The target is a NIPSNAP domain-containing protein from Pseudomonadota. The site considered here is mostly helical, with adjoining loop residues and a short stretch of strand.

Target sequence: MYVEERMYRLKPGTAADYLKCYENEGMKIQLKHLPHMVGYYFTEVGTLNMVVHMWAYESLDQRERCRAAMYADPAWNAYLEKSRGFLETQETRMMKCAPFFVERLKKMLAAVA

The binder is an antibody Fv, made of heavy (HC) and light (LC) chain variable domains.

Starting sequences: VH: EVQLVESGGGLVQPKGSLKLSCAASGFNFENLGMNWVRQAPGKGLEWVARIYDEEDGYVTYYADSVKDRFTISRDDSQSMLYLQMNNLKTEDTAMYYCVRYAFEYWGQGTSVTVSS VL: DIQMTQSPASLSASVGETVTITCRASGNIYNVLAWFQQKQGKSPQLLVYNADNLLDGVPSRFSGSGSGTQYSLKINSLQPEDFGSYYCQHNEYKYATFGGGTKLEIK

The two are predicted to dock like this:
């Protein structure tokens, strides 16, 4: 089981507008294509103007398939056209779930499904 | 209204060069990847090249048939997509389309004829 | 690289008939498949994305289906404006691949 952490640095003062744009226009589309949102956060203290969100996959192949389908959706591209202007940088980190957390994560994901 | 308007096509001799342009309007061009697709007379569609936006590092990819001869580029300040075509061959004769990333919007095309 | 094989290459049909065009991928493409219509002298237009999602404004007589390596476009009750060429397409991060096309002609 893999967890992808995506880290966006936003233009100063735009985090609330980004989150509103995502909630109103992007989130439903993304949830249609990606199997498991693990978390979606923004910085309160420390490095400001950061959004961090995480997605779980059974395999790297599943990640590639799901993301390919998302980018093939014209509605997602319409959302990106509006939303990418908020970003200064983006990073991604592909992680494995620690052995002791695997069953806990599975229960958490099943409870919201 | 999203618009993609190609220009720069014409008649050119084999081994010659030509640069195609695509003027984009009605959307935030700088936020999306773009493609070139071509269609030889009476033939099917062939994907030619892709360029990603700045957030994805302006990464480019090419069909094997045009690799090392064609260069895709963009100017986000002018909302322009380009295709530099070098060492042209008769099999490059086609209508060339400027296409948005998900292939949801196509230009009208510009015609390129490579003939001696 | 994924290869797309589209059949038939040409098809003659009458107004009111139902036709089916097929597309086969050389490997599993997980429903990341689109269908395009191209009328004579015009640019292609997207009809279907992700195998079975109709783009807004496309008539409901069009439907896409399939999974794995085999996909179909069905056109019920053909209208005069449906004649032209049809292409399937698979999109990946690096490359896109079109099928060879199907020319749909009036009988």

All structures and binding effects below are computational predictions, with no experimental measurements behind them. Binder residues are marked HC or LC and numbered sequentially along each chain, not by an antibody scheme. Each mutant is made from, and compared with, the best design so far, called the parent.

HC F27E changes CDR-H1 of the starting design, which cannot be placed reliably on the target, so the phenylalanine's contacts are unknown. Is this a gain-of-affinity substitution?

Prediction: No, it reduces the computed affinity, and the parent stays. The mutant has no reliable placement either, so contacts cannot explain the loss.

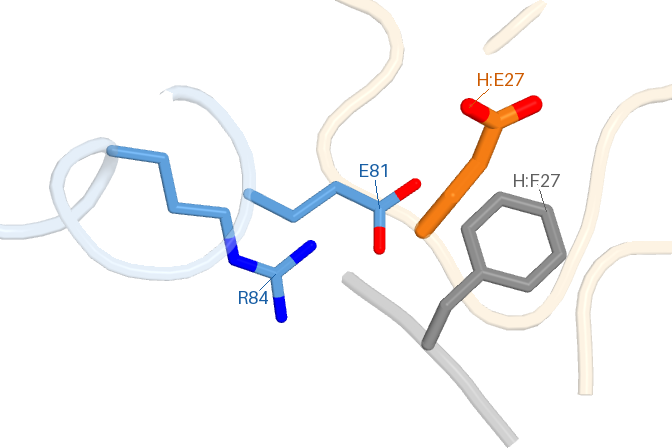
HC F27E near target E81 and R84, with the old side chain gray, the new one orange and target residues blue, as in all close-ups. Here and below, any dashes link polar atoms that lie close in one sampled model; the discussion ignores those that don't recur across predictions.

HC Y101L replaces a CDR-H3 tyrosine whose contacts are likewise unknown. What does it do to the interaction with the target?

Prediction: It greatly tightens the modelled interaction, and this mutant becomes the parent. The Fv now adopts a well-defined position, with HC L101 against target Y71. A smaller aliphatic side chain may fit beside that ring where tyrosine could not.

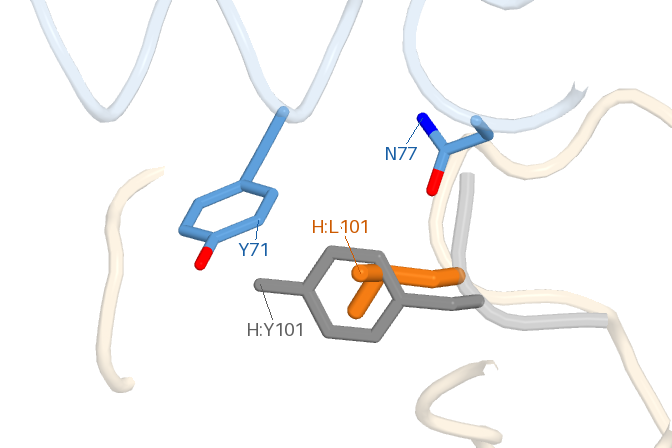
HC Y101L with target Y71 and N77.

In CDR-H1, HC N31 hydrogen-bonds to the backbone of target E81 and rests against target E81 and R84. What happens to binding if we go with HC N31Q?

Prediction: Binding is expected to weaken, so the parent stays. Glutamine touches the same residues and makes a backbone hydrogen bond to target R84, while HC Y52 gains contact with target Y71. The bond to the target E81 backbone is lost, however, probably because the extra methylene carries the amide out of position.

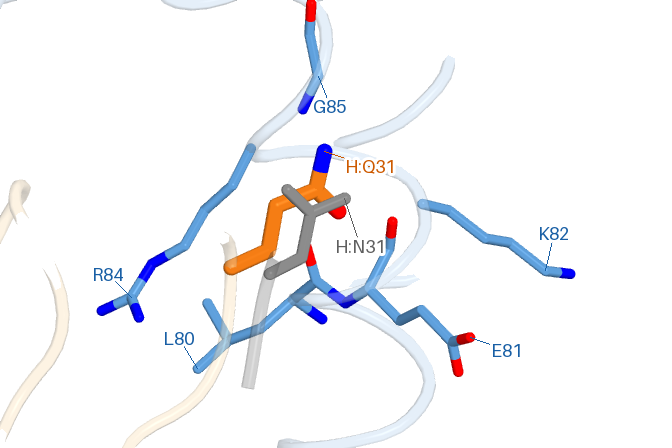
HC N31Q with target L80, E81, K82, R84 and G85.

HC D53, in CDR-H2, lies against target R84 and forms a salt bridge with it. With HC D53W, is binding tightened or loosened?

Prediction: Loosened a great deal, by the look of the model, and the mutation is dropped. The Fv no longer has a dependable placement. Tryptophan cannot supply a negative charge for the arginine, and its bulk may also crowd the site.

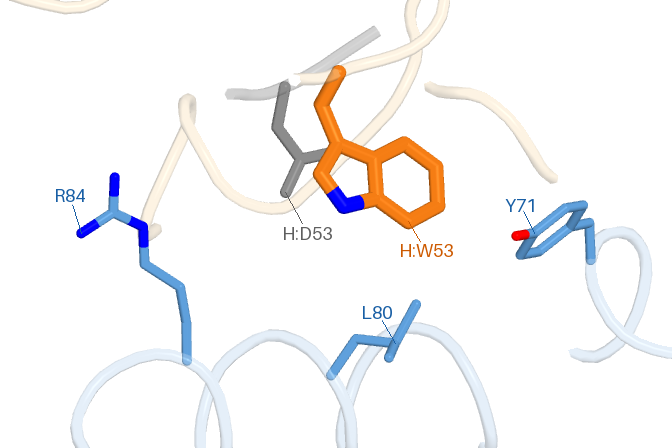
HC D53W with target Y71, L80 and R84.

HC A102, in CDR-H3, sits against target A72 and P74. If the HC A102L mutant were made, would it lose grip on the target?

Prediction: Yes, its predicted grip would loosen sharply, so alanine stays. No clear binding geometry remains. The alanine methyl probably sits so close to the target that a branched side chain has nowhere to go.

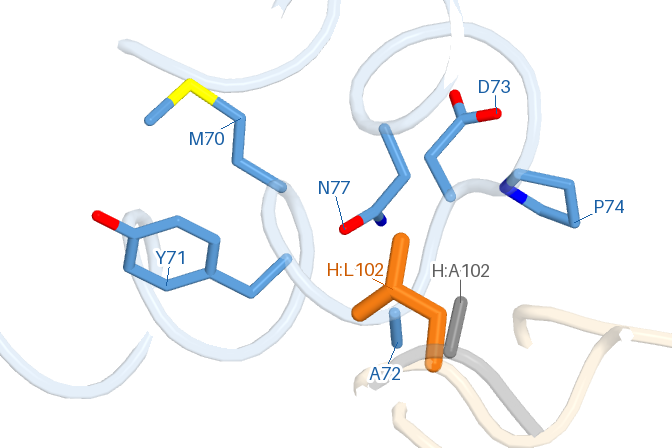
HC A102L laid onto the parent's pose, with target residues including A72, D73 and P74.

In CDR-L2, LC N50 touches target A69 and hydrogen-bonds to its backbone. Is LC N50Y a gain-of-affinity substitution?

Prediction: No, computed affinity is about unchanged, and the parent is kept. Tyrosine gives up the hydrogen bond but reaches target K32 and H33 as well as A69. Elsewhere, HC Y52 meets target Y71, LC N91 meets target A72, and HC N31 adds a backbone hydrogen bond to target R84. These gains may simply offset the lost bond.

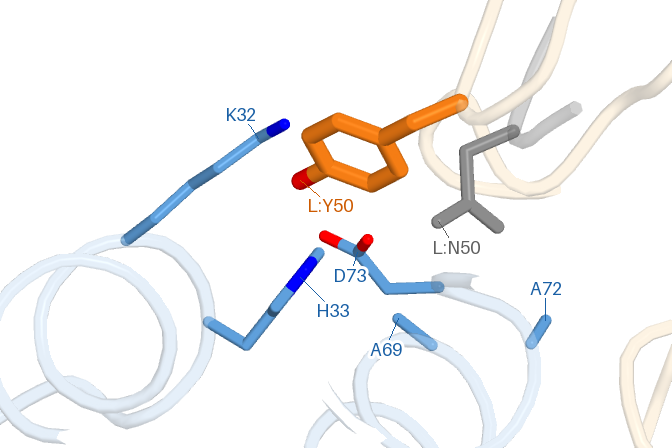
LC N50Y with target K32, H33, A69, A72 and D73.

HC A102W puts tryptophan in place of the CDR-H3 alanine that touches target A72 and P74. What does it do to the interaction?

Prediction: It loosens the modelled interaction severely and is not kept. As with leucine, the Fv cannot be placed with confidence, which supports the idea that there is room here only for a small side chain.

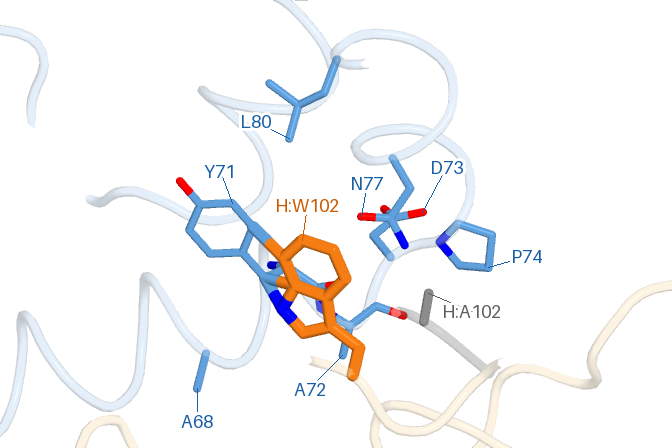
HC A102W with target residues including Y71, A72, P74 and N77.

HC L32, in CDR-H1, leans on target N77. What happens to binding if we go with HC L32F?

Prediction: Computed binding gets much weaker, and leucine stays. The arrangement of the complex becomes uncertain. Both residues are hydrophobic, so shape is the likely problem: a broad, rigid ring may not fit against this helix as leucine does.

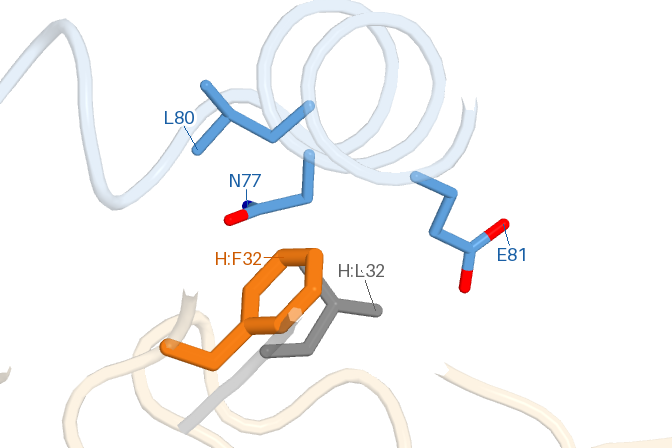
HC L32F with target N77, L80 and E81.

LC N91, in CDR-L3, only grazes target A68 and A72. With LC N91F, is binding tightened or loosened?

Prediction: Tightened greatly, by the look of the model, and the parent is now HC Y101L + LC N91F. Phenylalanine settles against target A68, Y71 and A72. These methyl groups and the aromatic ring form a largely nonpolar patch, which a phenyl group probably covers better than a short polar amide.

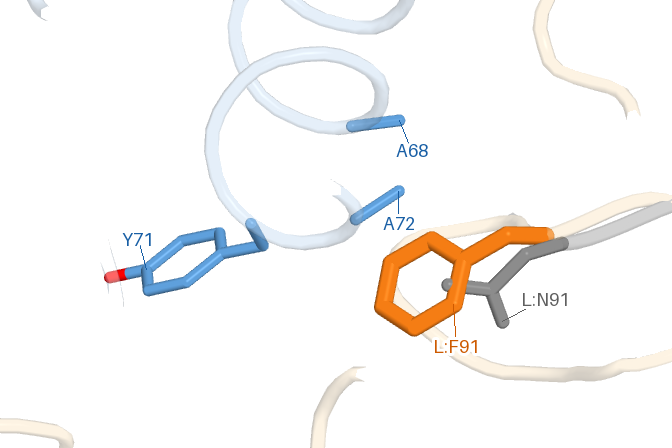
LC N91F with target A68, Y71 and A72.

HC D53G removes the CDR-H2 side chain that touches target R84 and pairs with its charge. Would this mutant lose grip on the target?

Prediction: Yes, its grip is expected to loosen, so aspartate stays. Glycine makes no lasting contact, although HC L32 picks up target L80. Because glycine adds no bulk, the result suggests that the salt bridge itself matters, though extra loop flexibility could contribute.

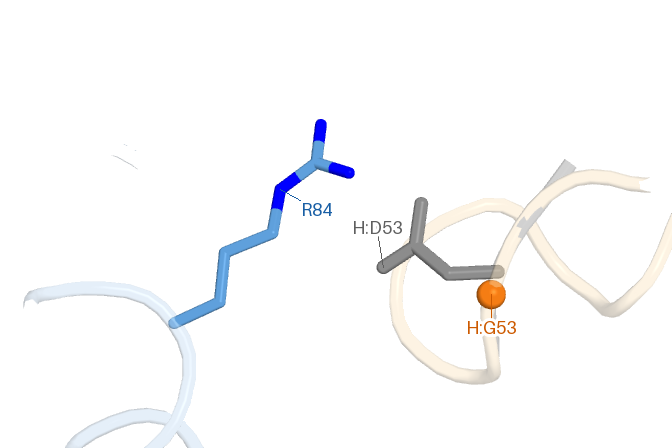
HC D53G with target R84.

In the current parent, HC L32 of CDR-H1 touches both target N77 and E81. Is HC L32H a gain-of-affinity substitution?

Prediction: No, it reduces predicted affinity and is dropped. Histidine touches and hydrogen-bonds to target E81 but leaves target N77. HC N28 also loses its bond to the target E81 backbone, and HC N31 no longer packs against that residue. As with phenylalanine, a ring seems to fit poorly, and the new bond apparently cannot pay for disturbing the neighbours.

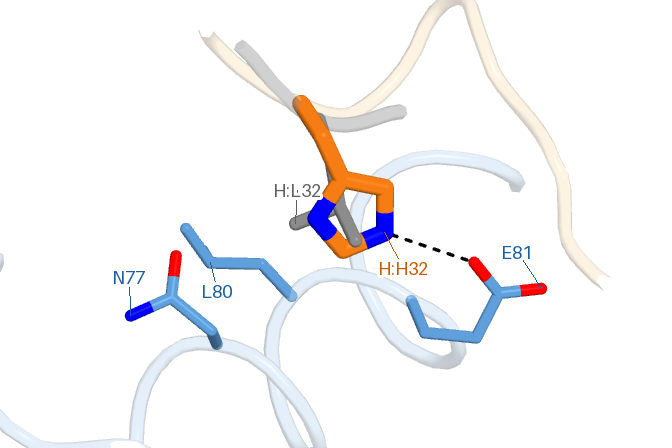
HC L32H with target N77, L80 and E81.

With LC F91 in place, HC N31 of CDR-H1 touches target E81 and R84 and bonds to the backbone of the former. What does HC N31Q do to the interaction in this background?

Prediction: It loosens the modelled interaction here too, and asparagine stays. Glutamine keeps the packing but again trades that bond for a backbone hydrogen bond to target R84. Even a new salt bridge from HC R100 to target E81 does not compensate, suggesting that the shorter amide has the better reach.

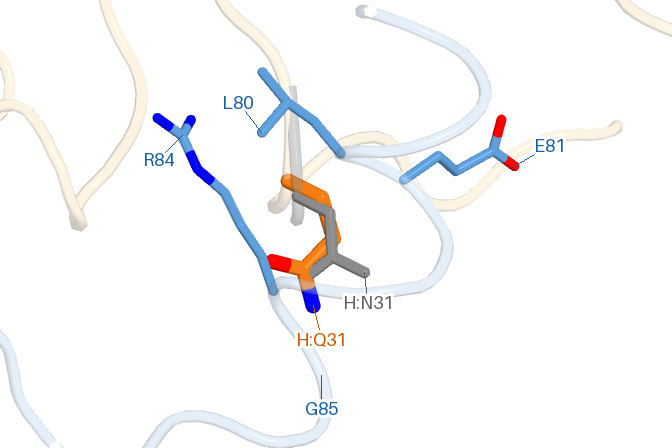
HC N31Q with target L80, E81, R84 and G85.

LC F91, in CDR-L3, covers target A68, Y71 and A72. What happens to binding if we go with LC F91Y?

Prediction: Nothing really; computed binding is roughly unchanged, and phenylalanine stays. Tyrosine covers the same patch, and HC Y52 gains contact with target Y71. The ring appears to do the work, with the hydroxyl merely tolerated.

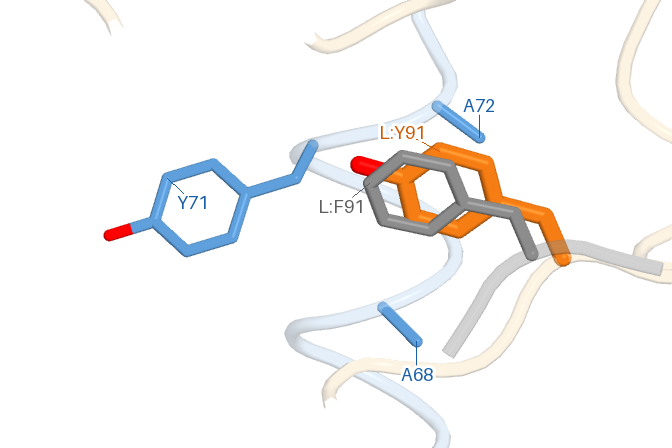
LC F91Y with target A68, Y71 and A72.

HC E104, in CDR-H3, rests on target P74. With HC E104D, is binding tightened or loosened?

Prediction: Seemingly neither in the model, so the parent stands. Aspartate keeps the charge and still reaches target P74, so the exact length of this side chain probably matters little.

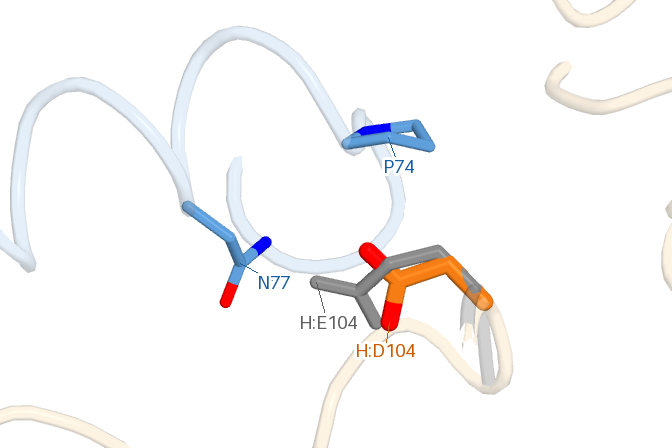
HC E104D with target P74 and N77.

In this parent, HC F27 of CDR-H1 lies against target E81. If the HC F27N mutant were made, would it lose grip on the target?

Prediction: Yes, its predicted grip would loosen greatly, and the mutation is dropped. Asparagine has no stable target contact, and target E81 also loses a backbone hydrogen bond from HC N28 and packing from HC N31. HC E55 shifts from target L87 to Q90, while HC L32 gains target L80 and HC Y52 gains target Y71. Since glutamate also fares worse here, the phenyl ring may support the shape of CDR-H1.

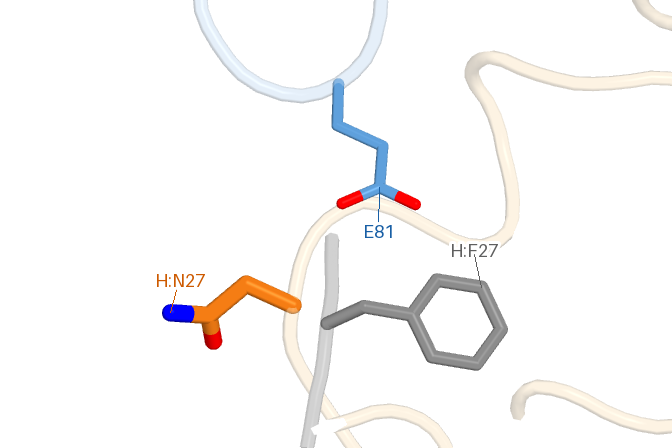
HC F27N with target E81.

HC E55, in CDR-H2, touches target R84 and L87 and makes a backbone hydrogen bond to target Q90. Is HC E55L a gain-of-affinity substitution?

Prediction: Yes, computed affinity improves, and the mutation joins the parent. Leucine keeps those contacts and adds packing against target T89 and Q90 on the strand, while HC D56 gains a hydrogen bond to target Q90. The glutamate forms no salt bridge with the nearby arginine, so a nonpolar side chain probably suits this spot beside target L87 better.

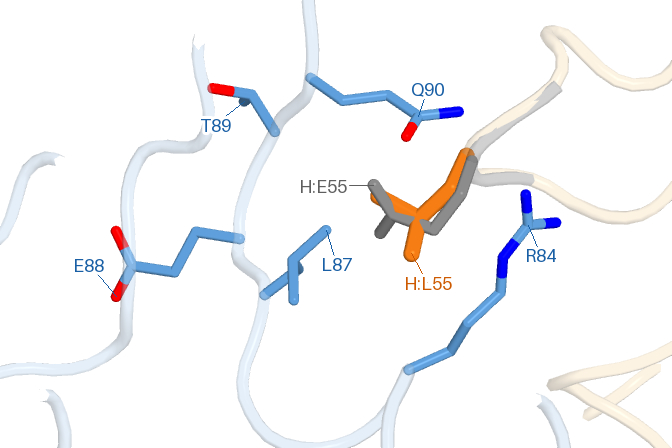
HC E55L with target R84, L87, E88, T89 and Q90.

LC N50M replaces the CDR-L2 asparagine that touches target A69 and bonds to its backbone. What does it do to the interaction?

Prediction: Nothing notable; the modelled interaction holds, and the parent is kept. Methionine loses the hydrogen bond but touches target H33 as well as A69. As with tyrosine, broader packing seems to be an even trade.

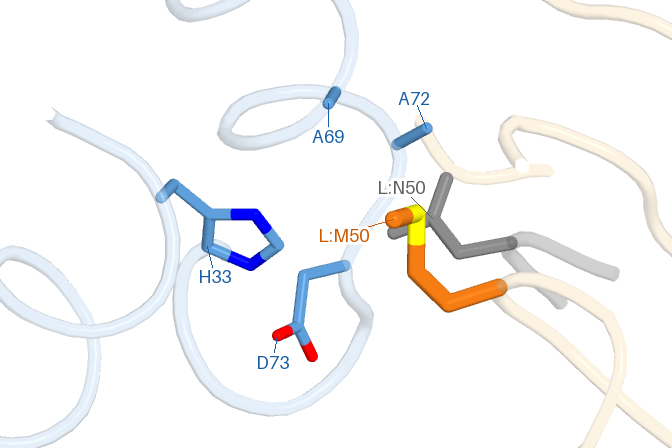
LC N50M with target H33, A69, A72 and D73.

The best design overall is HC E55L + HC Y101L + LC N91F. It is predicted to bind far better than the starting design, and its interface is modelled with confidence.

Final sequences: VH: EVQLVESGGGLVQPKGSLKLSCAASGFNFENLGMNWVRQAPGKGLEWVARIYDELDGYVTYYADSVKDRFTISRDDSQSMLYLQMNNLKTEDTAMYYCVRLAFEYWGQGTSVTVSS VL: DIQMTQSPASLSASVGETVTITCRASGNIYNVLAWFQQKQGKSPQLLVYNADNLLDGVPSRFSGSGSGTQYSLKINSLQPEDFGSYYCQHFEYKYATFGGGTKLEIK

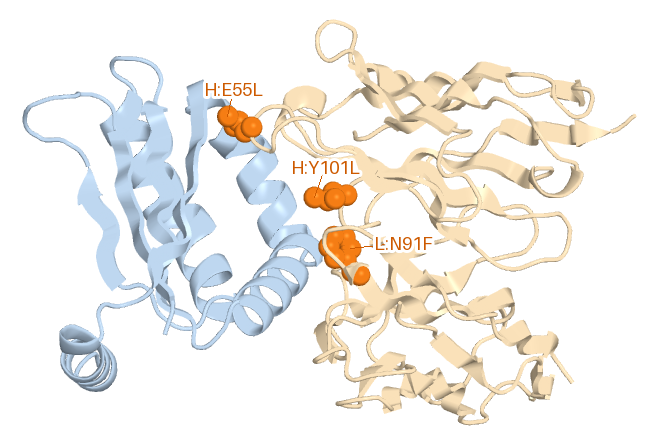
The whole final complex, with the target pale blue, the binder pale orange and side chains that differ from the start as orange spheres.

For this target, the predictions favor well-fitted nonpolar contact around target A68, Y71 and A72. The largest gains come from leucine in place of tyrosine at HC 101 and from an aromatic ring at LC 91, where phenylalanine and tyrosine serve about equally. Next to them, HC 102 does best as a small alanine. Toward the target's strand, leucine is favored over glutamate at HC 55.

Around target E81 and R84, the predictions favor keeping phenylalanine at HC 27, the short amide of asparagine at HC 31, leucine at HC 32 and the salt-bridging aspartate at HC 53. LC 50 and HC 104 accept the alternatives tried without clear benefit. The changes to avoid are bulk at HC 102, rings at HC 32, polar replacements at HC 27, a longer amide at HC 31 and loss of the acid at HC 53. Several of these create new contacts yet weaken predicted binding, so weigh each contact gained against those it displaces.